A loop tryptophan, with a tyrosine and a histidine nearby, dominates the site on this target, a head-to-tail stopper protein from a marine sediment metagenome. All structures and outcomes here are computed rather than measured, and real binding may differ.

Target: MGLGGTLRRFANVCVRVERDAGYFDNGRWINADPERFEFQANVQPSTARTIERLPEGSRSQGAKTIYPAPGSGTLRTADAGDDGYNADQVTIDGRVYEIAMVEAWRQHTSYVATRLGQ

Starting nanobody, numbered sequentially along the chain: QVQLQESGGGSVQAGGSLRLSCVASGSTSGIIMTDWYRQAPGKQRELVAGIFSNGGPYYGDFVKGRFTISRDNAKNTVYLQMDSLKPEDTAVYYCAAFAEDDGDYPDEYWGHGTQVTVSS

Target Trp105 is initially covered by the binder's Ile32 and Met33 from CDR1 and Phe98 and Pro106 from CDR3. CDR2 meets target Asn42, Tyr67 and Pro70, while CDR3 acids pair with target Arg49, Arg53 and Arg106. Each round edits the baseline, the best binder so far.

Round 1 tries Gly56→Ser/Pro106→Phe. Gly56 in CDR2 grazes target Phe10, Asn12 and Asn42, and Pro106 rests on target Trp105. Compared with the baseline, the variant shows little change in predicted affinity and is not kept. Ser56 meets target Asn12 and Phe106 spans target Tyr67 and Trp105, but the binder shifts and sheds other CDR2 contacts, perhaps cancelling the gains.

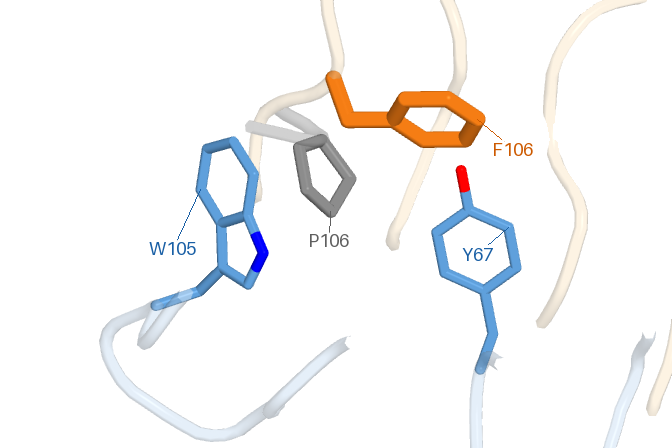
Pro106→Phe by target Tyr67 and Trp105, the old binder overlaid on the new pose, with the old side chain gray, the new orange and target residues blue. Here and below, any dashes link polar atoms that lie close in one sampled model; the description keeps to bonds found in a majority of the models.

Round 2 tries Phe52→Tyr/Asp102→Glu/Gly103→Asp/Glu108→Asp. Phe52 in CDR2 lies against target Asn42 and Tyr67, the two CDR3 acids pair with target Arg49 and Arg106, and Gly103 has no steady partner. Bearing these edits, the binder is predicted to bind more strongly and becomes the baseline. Tyr52 hydrogen-bonds to the target backbone at Tyr67, Pro68 and Ala69, and Asp103 takes over the salt bridge to target Arg49, although bridges to target Arg53 and Arg106 lapse. Adding a hydroxyl while keeping the ring plausibly helps, but no edit is isolated.

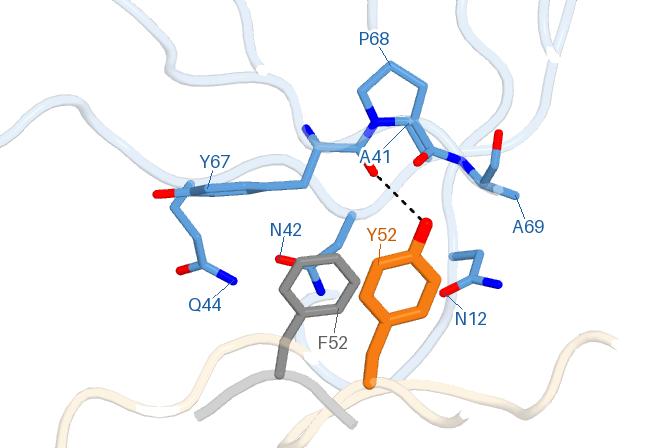
Phe52→Tyr among target Asn12, Asn42, Tyr67, Pro68 and Ala69.

Round 3 tries Ala99→Gly/Asp104→Ile in CDR3. Ala99 brushes target Trp105, while Asp104 hydrogen-bonds to target Thr47 and touches target Arg49 and Arg53. The variant's modelled binding underperforms the baseline. Ile104 finds no lasting partner and binder Tyr105 leaves target Arg53, suggesting that a hydrophobic side chain suits this polar patch poorly.

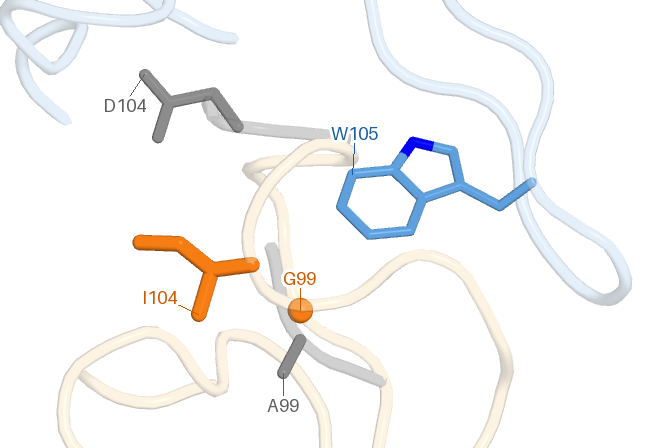
Asp104→Ile/Ala99→Gly with target Trp105, the old binder overlaid on the new pose.

Round 4 tries Ile32→Phe/Met33→Asn/Asp103→Trp/Tyr105→Trp. The CDR1 pair touches target Tyr67 and His108, and the CDR3 pair engages target Arg49 and Arg53. Affinity is estimated to be far below the baseline's, and no reliable binding arrangement emerges. Three larger side chains and a lost charge are possible causes.

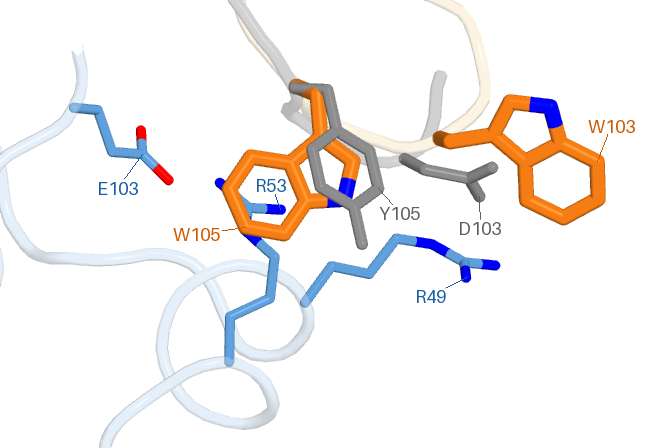
Tyr105→Trp/Asp103→Trp overlaid on the earlier pose, by target Arg49, Arg53 and Glu103.

Round 5 tries Asp35→Leu/Tyr52→Arg/Asp103→Glu/Asp104→Tyr. Asp35 in CDR1 hydrogen-bonds to target His108, Tyr52 holds the target backbone, and the CDR3 acids face target Arg49 and Arg53. These edits are expected to make a far looser binder. Its placement is uncertain, possibly because several hydrogen-bonding groups are replaced at once.

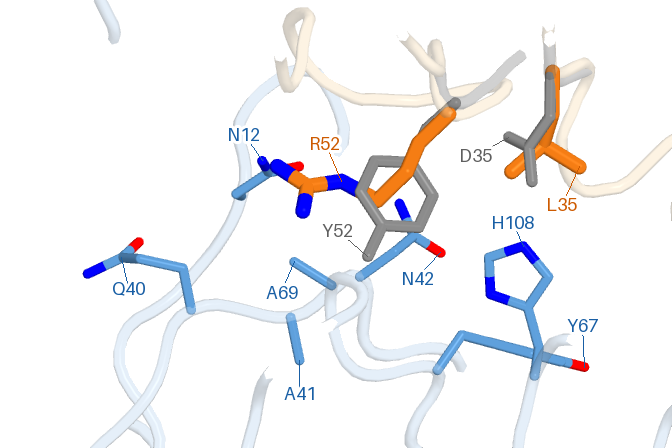
Tyr52→Arg/Asp35→Leu overlaid on the earlier pose, by target Asn42, Tyr67 and His108.

Round 6 tries Tyr58→Asn/Glu100→Met/Asp104→Gly/Asp108→Asn. Tyr58 in CDR2 covers target Pro70 and His108, and the acids' partners include target Tyr67, Thr47 and Arg106, respectively. Against the baseline, the variant shows a large loss of predicted affinity. It cannot be placed reliably, which may reflect losing a ring and three negative charges at an arginine-rich site.

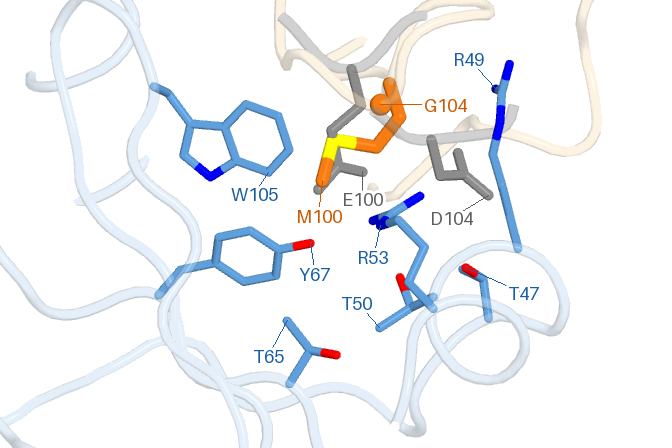
Asp104→Gly/Glu100→Met near target Thr47, Arg49, Arg53, Tyr67 and Trp105.

Round 7 tries Gly55→Asp/Glu102→Asp/Pro106→Leu/Asp108→Phe. Gly55 in CDR2 skims target Phe10 and Asn12, Glu102 makes a backbone hydrogen bond with target Arg49, and the last two touch target Glu103, Trp105 and Arg106. So edited, the binder is predicted to bind far less strongly. No dependable structure shows which edit matters.

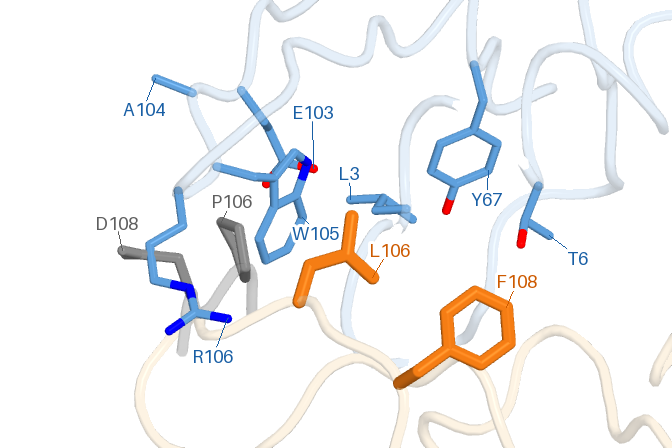
Pro106→Leu/Asp108→Phe near target Glu103, Trp105 and Arg106.

Round 8 tries Ile32→Trp/Tyr58→Phe. Ile32 sits against target Tyr67, and Tyr58 against target Pro70 and His108. Computed binding falls far short of the baseline, with no trustworthy pose. Crowding at position 32 would also fit round 4, although the lost Tyr58 hydroxyl could contribute.

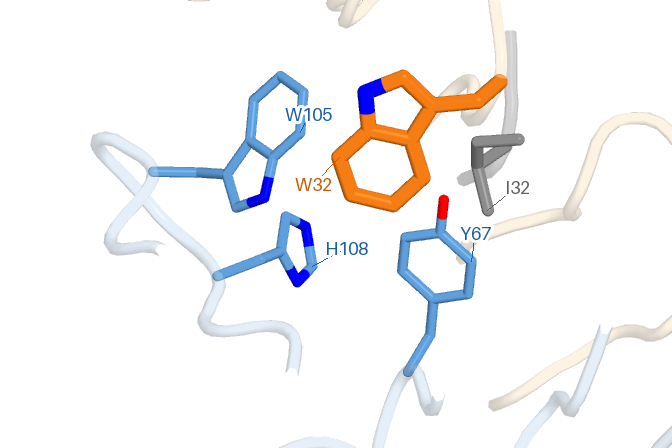
Ile32→Trp beside target Tyr67, Trp105 and His108.

Round 9 tries Ser53→Asn/Pro57→Thr/Glu100→Asp/Asp101→Pro across CDR2 and CDR3. Only Glu100 has steady partners, target Tyr67 and Trp105. Affinity is estimated to be higher than the baseline's, and the edits are kept. Asn53 hydrogen-bonds to target Gln44, Thr57 gains a backbone hydrogen bond with target Asn12, and the shorter Asp100 pairs with target Arg53. Together these polar links may outweigh the contacts shed by binder Tyr52 and Asp104.

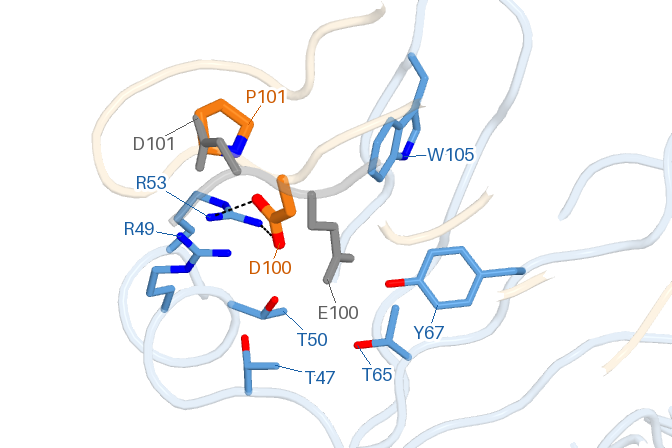
Glu100→Asp/Asp101→Pro near target Arg49, Arg53, Tyr67 and Trp105.

Round 10 tries Asp35→Tyr/Gly55→Ser/Asp100→Ile/Pro106→Ala. The old residues meet target His108, Phe10 (faintly), Arg53 and Trp105, respectively. The edits are predicted to loosen binding. The binder shifts, Tyr35 only brushes target His108, and Ile100 rests on target Trp105. That hydrophobic contact apparently fails to repay a lost hydrogen bond and salt bridge.

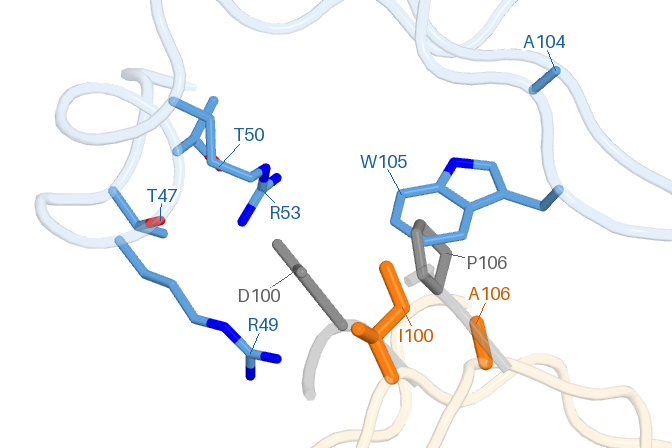
Asp100→Ile/Pro106→Ala near target Arg49, Arg53 and Trp105.

Round 11 tries Asp35→Arg/Gly55→Ala/Phe98→Met/Pro101→Ala. Asp35 bonds to target His108, Phe98 nestles among target Trp105, Gln107 and His108, and the others graze target Phe10 and Arg49. Relative to the baseline, the variant shows a loss of predicted affinity. Arg35 keeps the histidine bond and Met98 trades target Gln107 for Tyr67, but CDR2 loses backbone hydrogen bonds with target Phe10, Asn12 and Tyr67, a plausible cause.

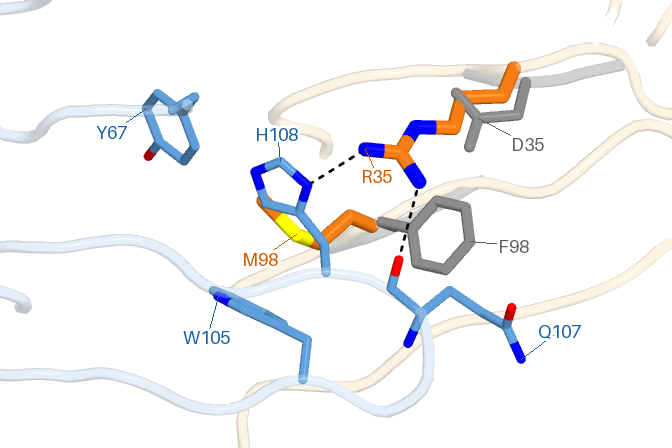
Phe98→Met/Asp35→Arg among target Tyr67, Trp105, Gln107 and His108.

Round 12 tries Asp35→Asn/Tyr58→Asp/Phe98→Ser/Pro106→Glu. Together the old residues cover target Pro70, Trp105, Gln107 and His108. With these edits, the binder is expected to bind far more weakly. Its position is unresolved, probably because polar side chains substitute poorly for rings on this largely aromatic surface.

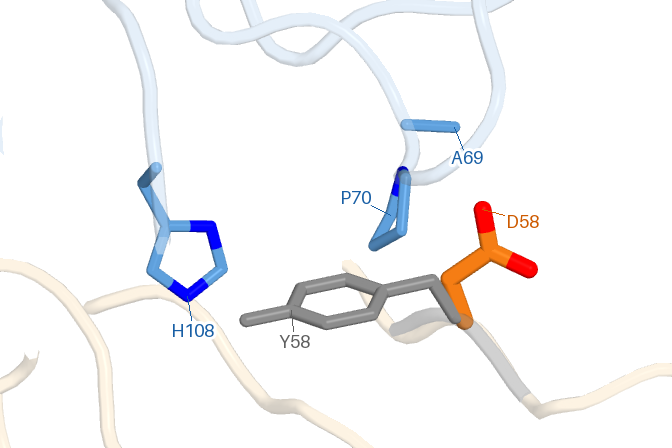
Tyr58→Asp overlaid on the earlier pose, by target Ala69, Pro70 and His108.

Round 13 tries Asn53→Leu/Gly55→Asp/Phe98→Leu/Pro101→Asp. Asn53 bonds to target Gln44, Phe98 presses against the target's Trp105 loop, and the others skim target Phe10 and Arg49. Modelled binding trails the baseline by a wide margin, with no credible pose. The lost amide, the lost aromatic ring and Asp55, also present in round 7, are all candidates.

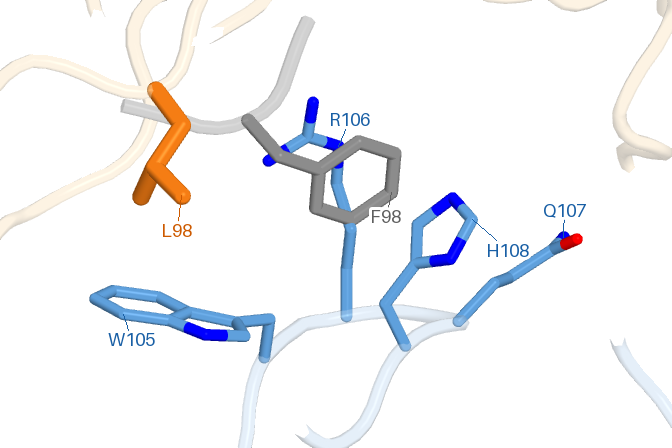
Phe98→Leu beside target Trp105, Arg106, Gln107 and His108.

Round 14 tries Gly56→Ala/Phe98→Tyr. Gly56 now bonds backbone to backbone with target Phe10, and Phe98 touches target Trp105, Gln107 and His108. Affinity is estimated to be lower than the baseline's. Tyr98 keeps the same partners, but Ala56 loses the backbone bond and binder Thr57 loses its bond with target Asn12. The added methyl may disturb this CDR2 arrangement, though the two edits cannot be separated.

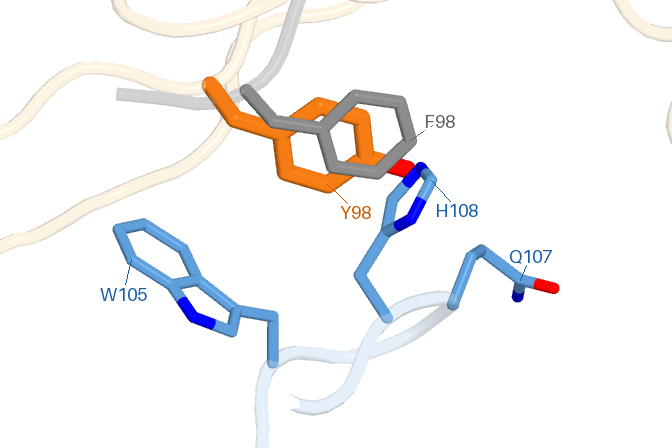
Phe98→Tyr beside target Trp105, Gln107 and His108.

Round 15 tries Pro101→Asp/Asp107→Gly in CDR3, where the old residues lightly touch target Arg49 and Trp105, respectively. The pair is predicted to make a tighter binder and is kept. Neither new residue makes a firm contact, but binder Asp100 settles against target Arg49, and binder Tyr105 leans on target Arg53 and hydrogen-bonds to target Glu103. The benefit seems indirect, perhaps from a more flexible loop.

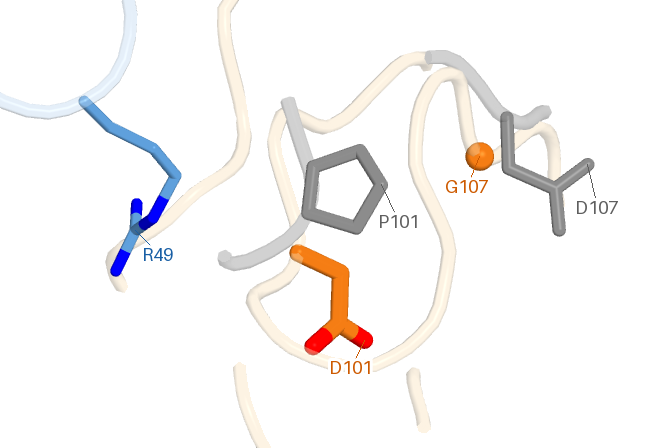
Asp107→Gly/Pro101→Asp with target Arg49.

Round 16 tries Tyr52→Arg/Tyr58→His/Tyr105→Asn/Pro106→Leu. The CDR2 tyrosines cover target Asn42, Tyr67, Pro70 and His108, and the CDR3 pair covers target Arg53, Glu103 and Trp105. Compared with the baseline, the variant shows a large drop in predicted affinity. No convincing complex emerges, plausibly because three tyrosines' packing and hydrogen bonds go together.

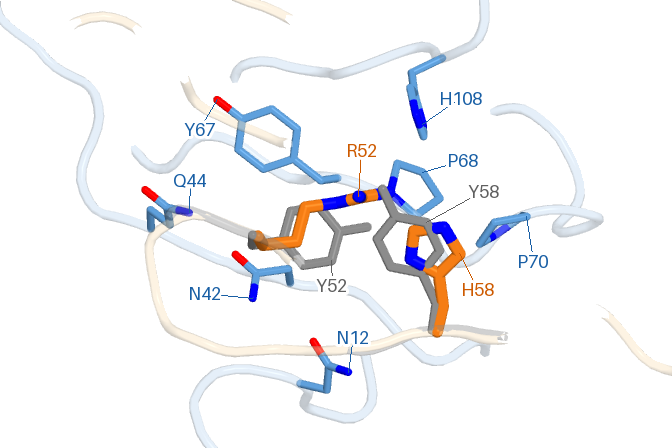
Tyr52→Arg/Tyr58→His overlaid on the earlier pose, by target Asn42, Tyr67, Pro70 and His108.

The best design comes from round 15 and builds on rounds 2 and 9. It is predicted to bind far better than the start, with moderate confidence in its interface.

Final nanobody: QVQLQESGGGSVQAGGSLRLSCVASGSTSGIIMTDWYRQAPGKQRELVAGIYNNGGTYYGDFVKGRFTISRDNAKNTVYLQMDSLKPEDTAVYYCAAFADDEDDYPGDYWGHGTQVTVSS

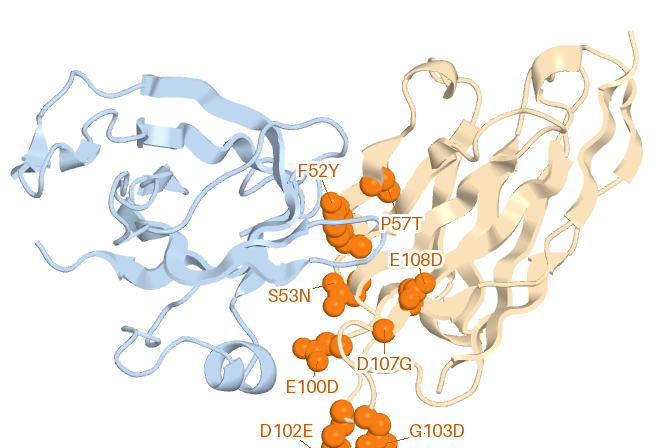
The final complex, target pale blue and binder pale orange, with side chains that differ from the start as orange spheres.

The predictions favor a binder that covers target Tyr67, Pro70, Trp105 and His108 with aliphatic Ile32 and Met33 and the rings of Tyr58, Phe98 and Pro106, while Asp35 bonds to the histidine. In CDR2 they favor hydrogen bonding: Tyr52 to the target backbone, Asn53 and Asn54 to target Gln44 and Asn42, and Thr57 to target Asn12, with glycines retained at 55 and 56. In CDR3 they favor acids at 100 and 108 facing target Arg53 and Arg106, and Tyr105 spanning target Arg53, Glu103 and Trp105. They disfavor bulky aromatics at binder position 32, arginine at 52, replacing Tyr58 or Phe98, and swapping interface acids for hydrophobic residues. Every round combines edits, so each single-position preference remains an inference.